# A nanobody against a bacterial FeoA family protein

The target is a bacterial FeoA family protein.

Target sequence: MQPLHTIEEGASCQVQRIDGDTRFISRITSVGITPGCTIKVLRNKPFAPILVYSRDTVLAINKNEANRLLVKGDG

Starting nanobody: EVQLVESGGGVVQPGGSLRLSCAASGFTVSDYDMYWYRQAAGIERELIAYIFDDGSIFYVDSVKGRFTISRDNSENTMYLQMNSLRAEDTGLYYCARVEDLDDDTFGSVAERAHWGQGTLVTVSS

All structures and effects on binding described here are computational predictions, not measurements.

## CDR3 along the target's strand and loop

S56G+D100P+S108A, numbered sequentially along the chain, merits a look because it leaves predicted binding about unchanged. Binder positions 56 and 100 have no persistent target contact before or after. In CDR3, Ala108 only grazes the target's strand at Thr57, Val58 and Leu59, as serine does. The starting design remains the incumbent, the best so far, on which each variant is built.

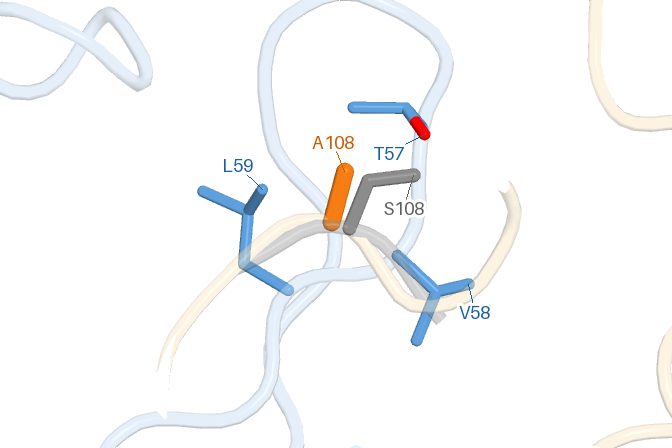
S108A beside target Thr57, Val58 and Leu59, with the old side chain gray, the new one orange and target residues blue. These views use one predicted model apiece and draw its polar contacts as dashes; the discussion ignores those that don't recur across predictions.

The likely effect of D100P+S108P is that modelled binding gets neither stronger nor weaker. The ring of binder Pro108 rests against target Leu59, while Pro100 finds no lasting partner. The added nonpolar contact is not enough to displace the incumbent.

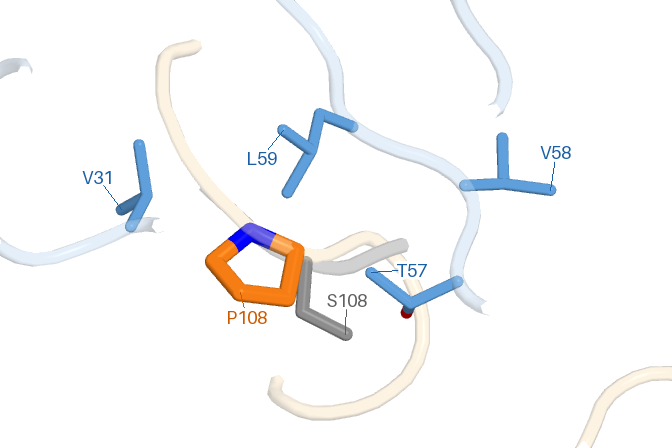
S108P beside target Val31, Thr57, Val58 and Leu59.

With D102P+D103E+R112Y, predicted target engagement improves. In CDR3, Glu103 lies against target loop residue Phe47, which the shorter aspartate only brushes, and Thr105 gains contact with target Pro49. Binder position 102 still skims Pro49, and 112 stays uninvolved. Glutamate's reach or proline's stiffness may help, but neither is isolated. All three replacements carry forward.

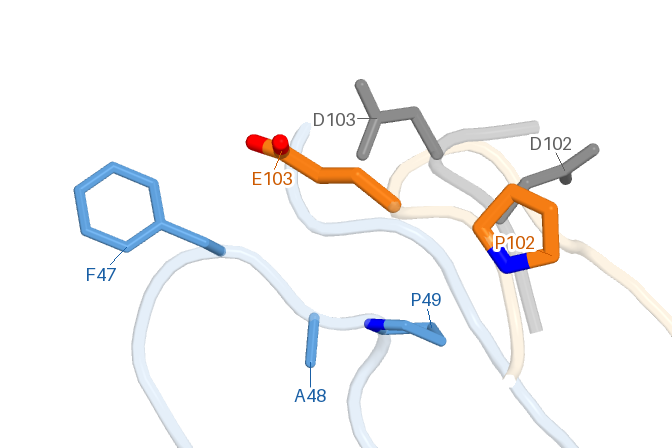
D103E and D102P beside target Phe47, Ala48 and Pro49.

## The CDR2 face and the helix contact

For the F58W+L101M+G107S variant, predicted affinity falls sharply. In the incumbent, Phe58 covers target Lys40, Leu42 and Tyr53, Leu101 meets target Pro49, and Gly107 forms a backbone hydrogen bond with target Ala60. The variant cannot be placed reliably, so crowding by the new side chains is only a conjecture.

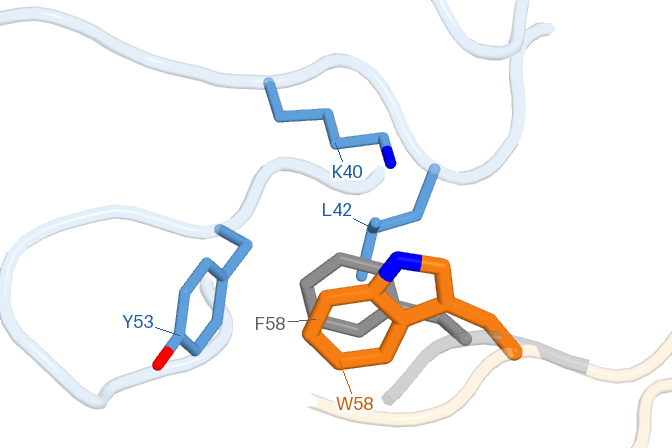
F58W beside target Lys40, Leu42 and Tyr53.

F52V+S108I is instructive because it hardly moves computed binding. In CDR2, the smaller Val52 keeps target Arg43 but releases Leu42, which binder Tyr50 picks up. Binder Ile108 adds packing against target Thr57 and Leu59, while binder Asp54 loses a salt bridge to Arg43. Gains and losses may cancel, and the incumbent stays.

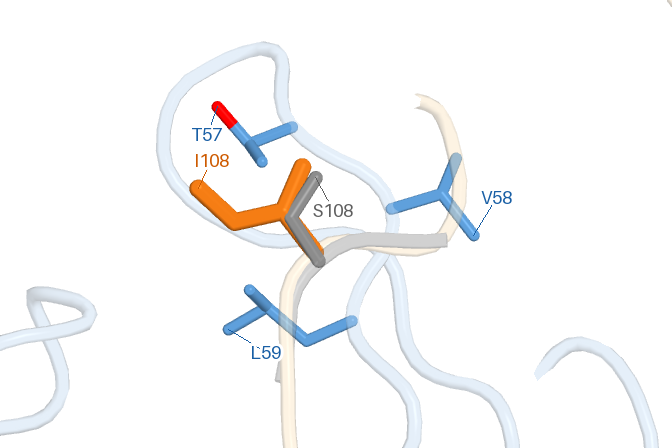
S108I beside target Thr57, Val58 and Leu59.

The expected effect of F52N+F106R+S108L is weaker binding. The incumbent's Phe106 sits among target Arg27, Ile28, Val31, Ile61 and Glu65, a largely helical patch. Arg106 forms a salt bridge with Glu65, but abandons the nonpolar residues and brings its positive charge near Arg27, probably a poor exchange. Binder Asn52 also loses target Leu42, while Leu108 gains target Leu59.

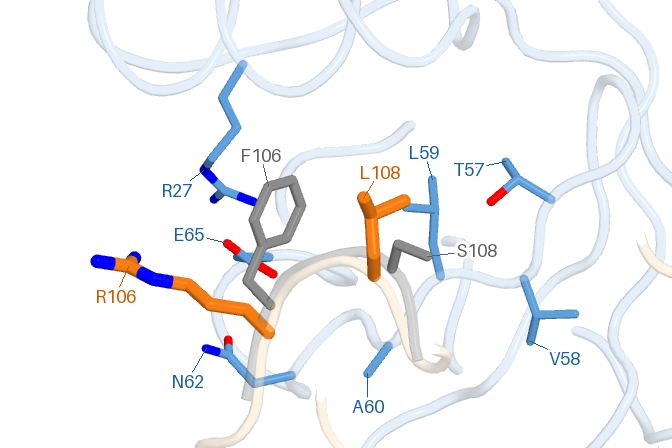
F106R and S108L with target residues including Arg27, Leu59 and Glu65.

With D54L+F106W, modelled engagement is comparable to the incumbent's. Binder Leu54 cannot keep aspartate's salt bridge to target Arg43. Trp106 retains target Arg27, Ile28 and Ile61, exchanging Val31 and Glu65 for Phe24 and Asn62. The patch appears able to accommodate another aromatic ring, but neither replacement is kept.

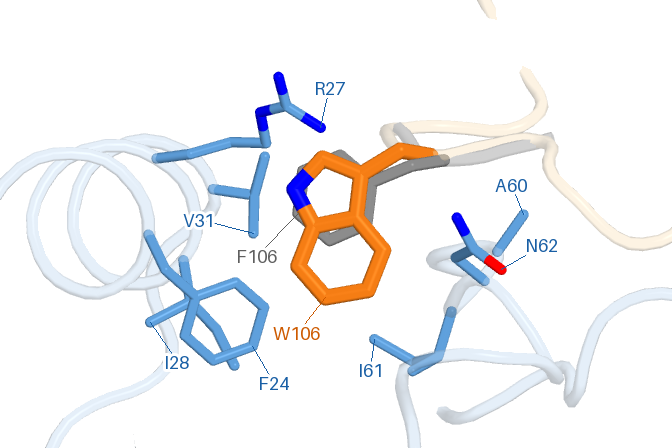
F106W with target residues including Phe24, Arg27, Ile28 and Ile61.

## The CDR3 flanks and the target's Arg43

For the D100P+S108P variant, now made on the updated incumbent, predicted affinity rises. Binder Pro108 contacts target Val31 as well as Leu59, where serine only grazes the strand. Pro100 still has no regular partner, and binder Phe106 loses target Ile61. Since the same pair is neutral in the starting design, its benefit seems to depend on D102P+D103E+R112Y, perhaps through the shape of CDR3. Both prolines carry forward.

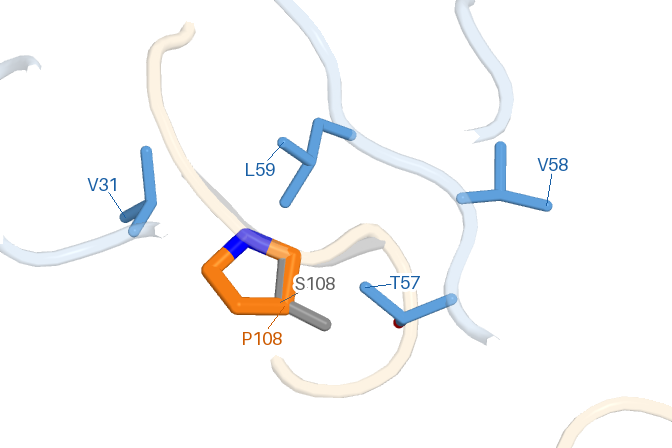
S108P beside target Val31, Thr57, Val58 and Leu59.

E103D+P108S deserves attention because it impairs predicted binding. Both binder positions revert to their starting residues: Asp103 gives up packing against target Phe47 and Ala48, and Ser108 against target Val31 and Leu59. This suggests that at least one of Glu103 and Pro108 matters, and both stay.

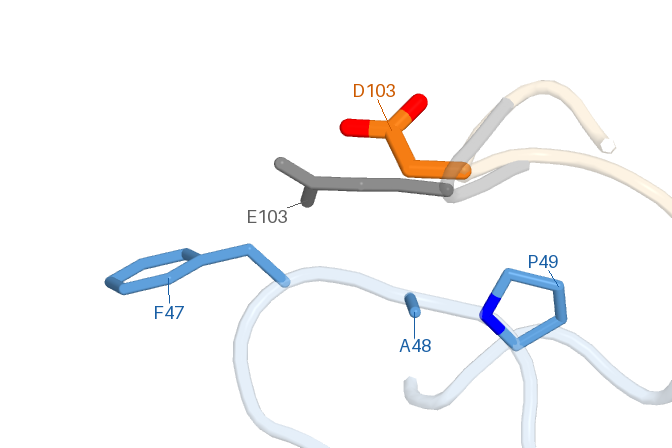
E103D beside target Phe47, Ala48 and Pro49.

The likely effect of F52L+D53E+E103G is that computed binding weakens. Binder Leu52 loses target Leu42, and Gly103 has no side chain to lay against target Phe47 and Ala48. Glu53 keeps aspartate's charge yet loses the salt bridge to target Arg43, suggesting that this pairing depends on length too.

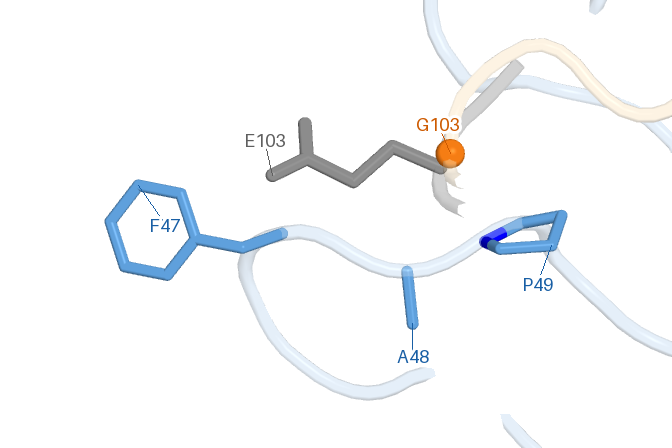
E103G beside target Phe47, Ala48 and Pro49.

## The paired backbones and their neighbours

With F52E+V109W, predicted engagement is greatly reduced. The incumbent's Val109 both pairs its backbone with target Val58 and packs against it, while Phe52 covers target Leu42 and Arg43. No dependable bound arrangement emerges for the variant. Tryptophan may be too bulky for the pairing, and glutamate may suit Leu42 poorly despite the nearby positive charge.

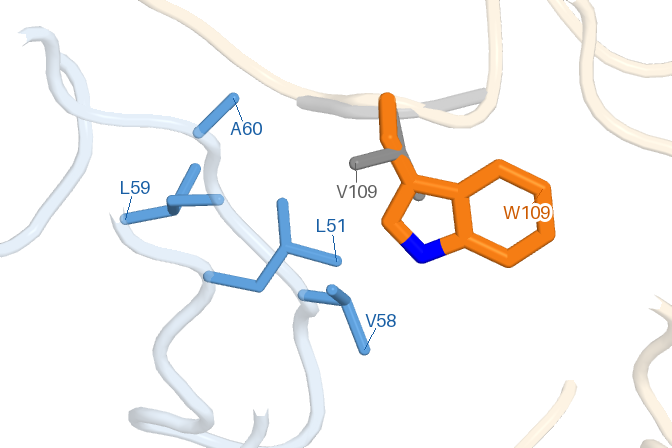
V109W beside target Leu51, Val58, Leu59 and Ala60.

For the D53H+E103W+F106W variant, computed affinity falls steeply. Binder His53 holds target Arg43 by a hydrogen bond in place of a salt bridge. Trp103, despite its size, only skims target Phe47 and Ala48, and Trp106 trades target Glu65 for Ile61. The earlier tolerance of Trp106 points toward the other two replacements, although the background differs.

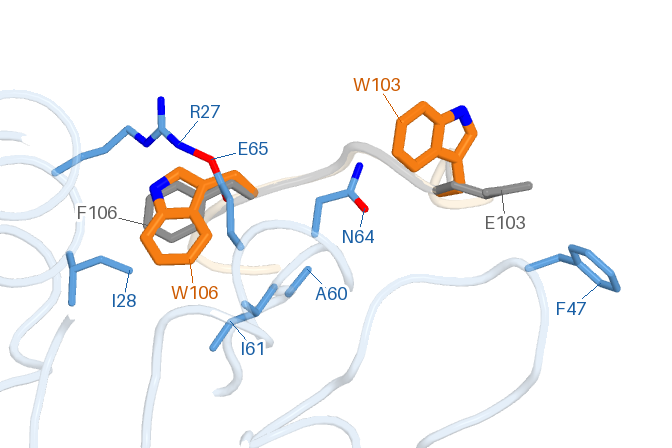
F106W and E103W with target residues including Arg27, Ile28, Phe47 and Ile61.

L101H+V109F is worth examining because it severely impairs modelled binding. It puts a more polar residue where binder Leu101 meets target Pro49, and a ring where Val109 meets target Val58. The new contacts cannot be assigned with confidence, but the result again fits limited room at binder position 109.

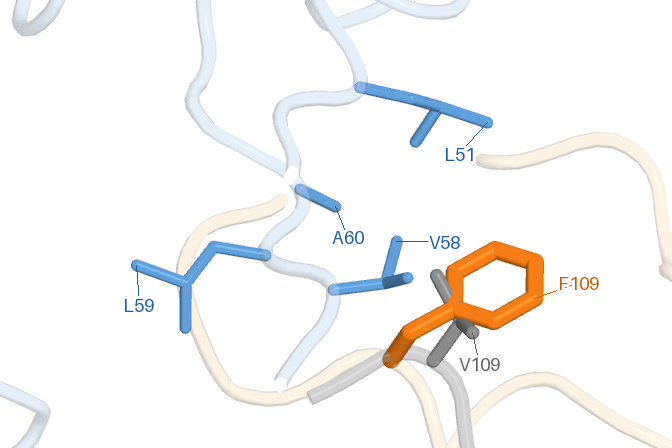
V109F beside target Leu51, Val58, Leu59 and Ala60.

The predicted effect of F106V+G107F is much weaker binding. Binder Val106 no longer reaches target Val31. Phe107 preserves the backbone bond to target Ala60 and adds packing there, but binder Thr105 loses target Pro49 and Ala60, and Glu103 loses target Phe47. Moving the ring one position along appears to unsettle the neighbouring CDR3 contacts.

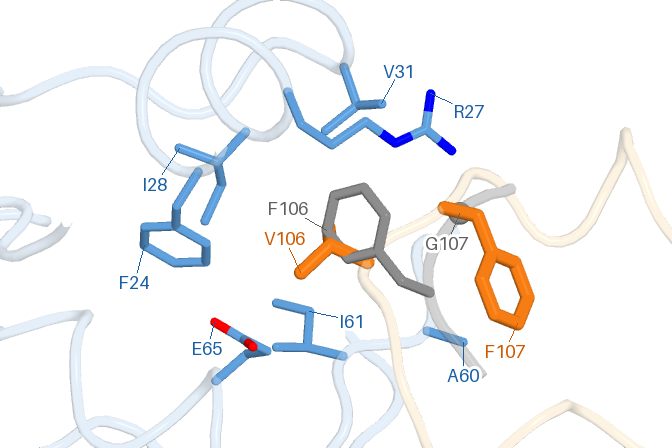
F106V and G107F with target residues including Arg27, Ile28, Val31 and Ala60.

With F52W+L101M+G107F, expected engagement drops far below the incumbent's. The replacements alter the binder residues facing target Leu42 and Arg43, Pro49, and Ala60, respectively. Without a trustworthy placement, contacts cannot explain the loss, though every variant replacing binder Gly107 or Leu101 fares badly.

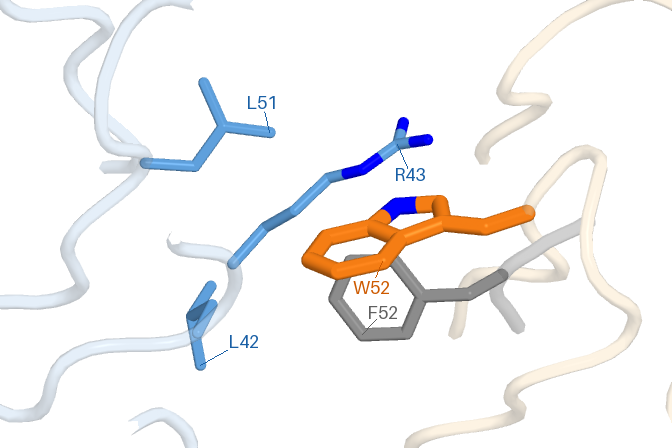
F52W beside target Leu42, Arg43 and Leu51.

## The target's loops and the surface around Val58

For the E103L+D104V variant, predicted affinity falls markedly. Binder Leu103 still lies against target Phe47 and Ala48, and Val104 keeps the backbone hydrogen bond to target Asn62, so the contacts do not account for the result. Removing two negative charges may alter the loop's solvation or its longer-range attraction to the target.

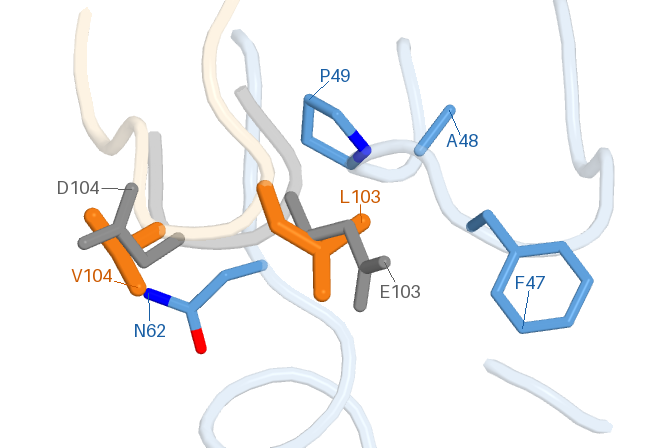
E103L and D104V beside target Phe47, Ala48, Pro49 and Asn62.

Y50V+E99G merits a look because it greatly improves predicted binding. In CDR2, Val50 gives up tyrosine's contact with target Val58, and Tyr35 of CDR1 takes it over. Binder position 99 has no lasting contact either way. Target Asp56 loses both an unfavorable approach by binder Glu46 and a backbone bond with binder Leu47. A smaller residue at 50 or a more flexible one at 99 may let the nanobody settle better, but their effects are not separated. Both are kept.

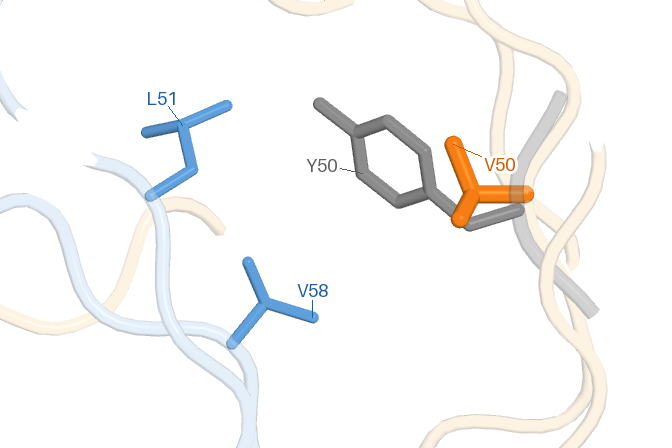
Y50V beside target Leu51 and Val58.

## The whole interface

The best design carries Y50V+E99G+D100P+D102P+D103E+S108P+R112Y. Its interface is confidently modelled, and it is predicted to bind far better than the start.

Final sequence: EVQLVESGGGVVQPGGSLRLSCAASGFTVSDYDMYWYRQAAGIERELIAVIFDDGSIFYVDSVKGRFTISRDNSENTMYLQMNSLRAEDTGLYYCARVGPLPEDTFGPVAEYAHWGQGTLVTVSS

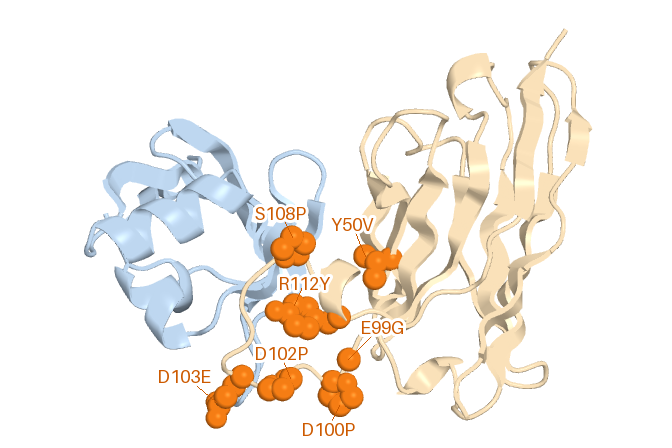
The final complex, with the target pale blue, the binder pale orange and side chains that differ from the start as orange spheres.

The predictions favor a CDR3 whose Thr105, Gly107 and Val109 pair their backbones with target Asn62, Ala60 and Val58. Around that pairing, they favor an aromatic residue at binder position 106 against the helical patch, Leu101 on target Pro49, Glu103 reaching target Phe47, and, in a proline-rich loop, Pro108 on target Leu59. On the other face, binder Asp33 and Asp53 pair with target Arg43, while Phe52 and Phe58 together cover target Leu42 and Tyr53. Binder Val50, favored together with Gly99, leaves target Val58 to Tyr35, Leu47 and Val109.

Although the evidence comes from combined replacements, the predictions disfavor added bulk at binder positions 107 and 109, arginine or valine at 106, replacement of Asp53 or Leu101, and hydrophobic residues in place of the acidic pair at 103 and 104.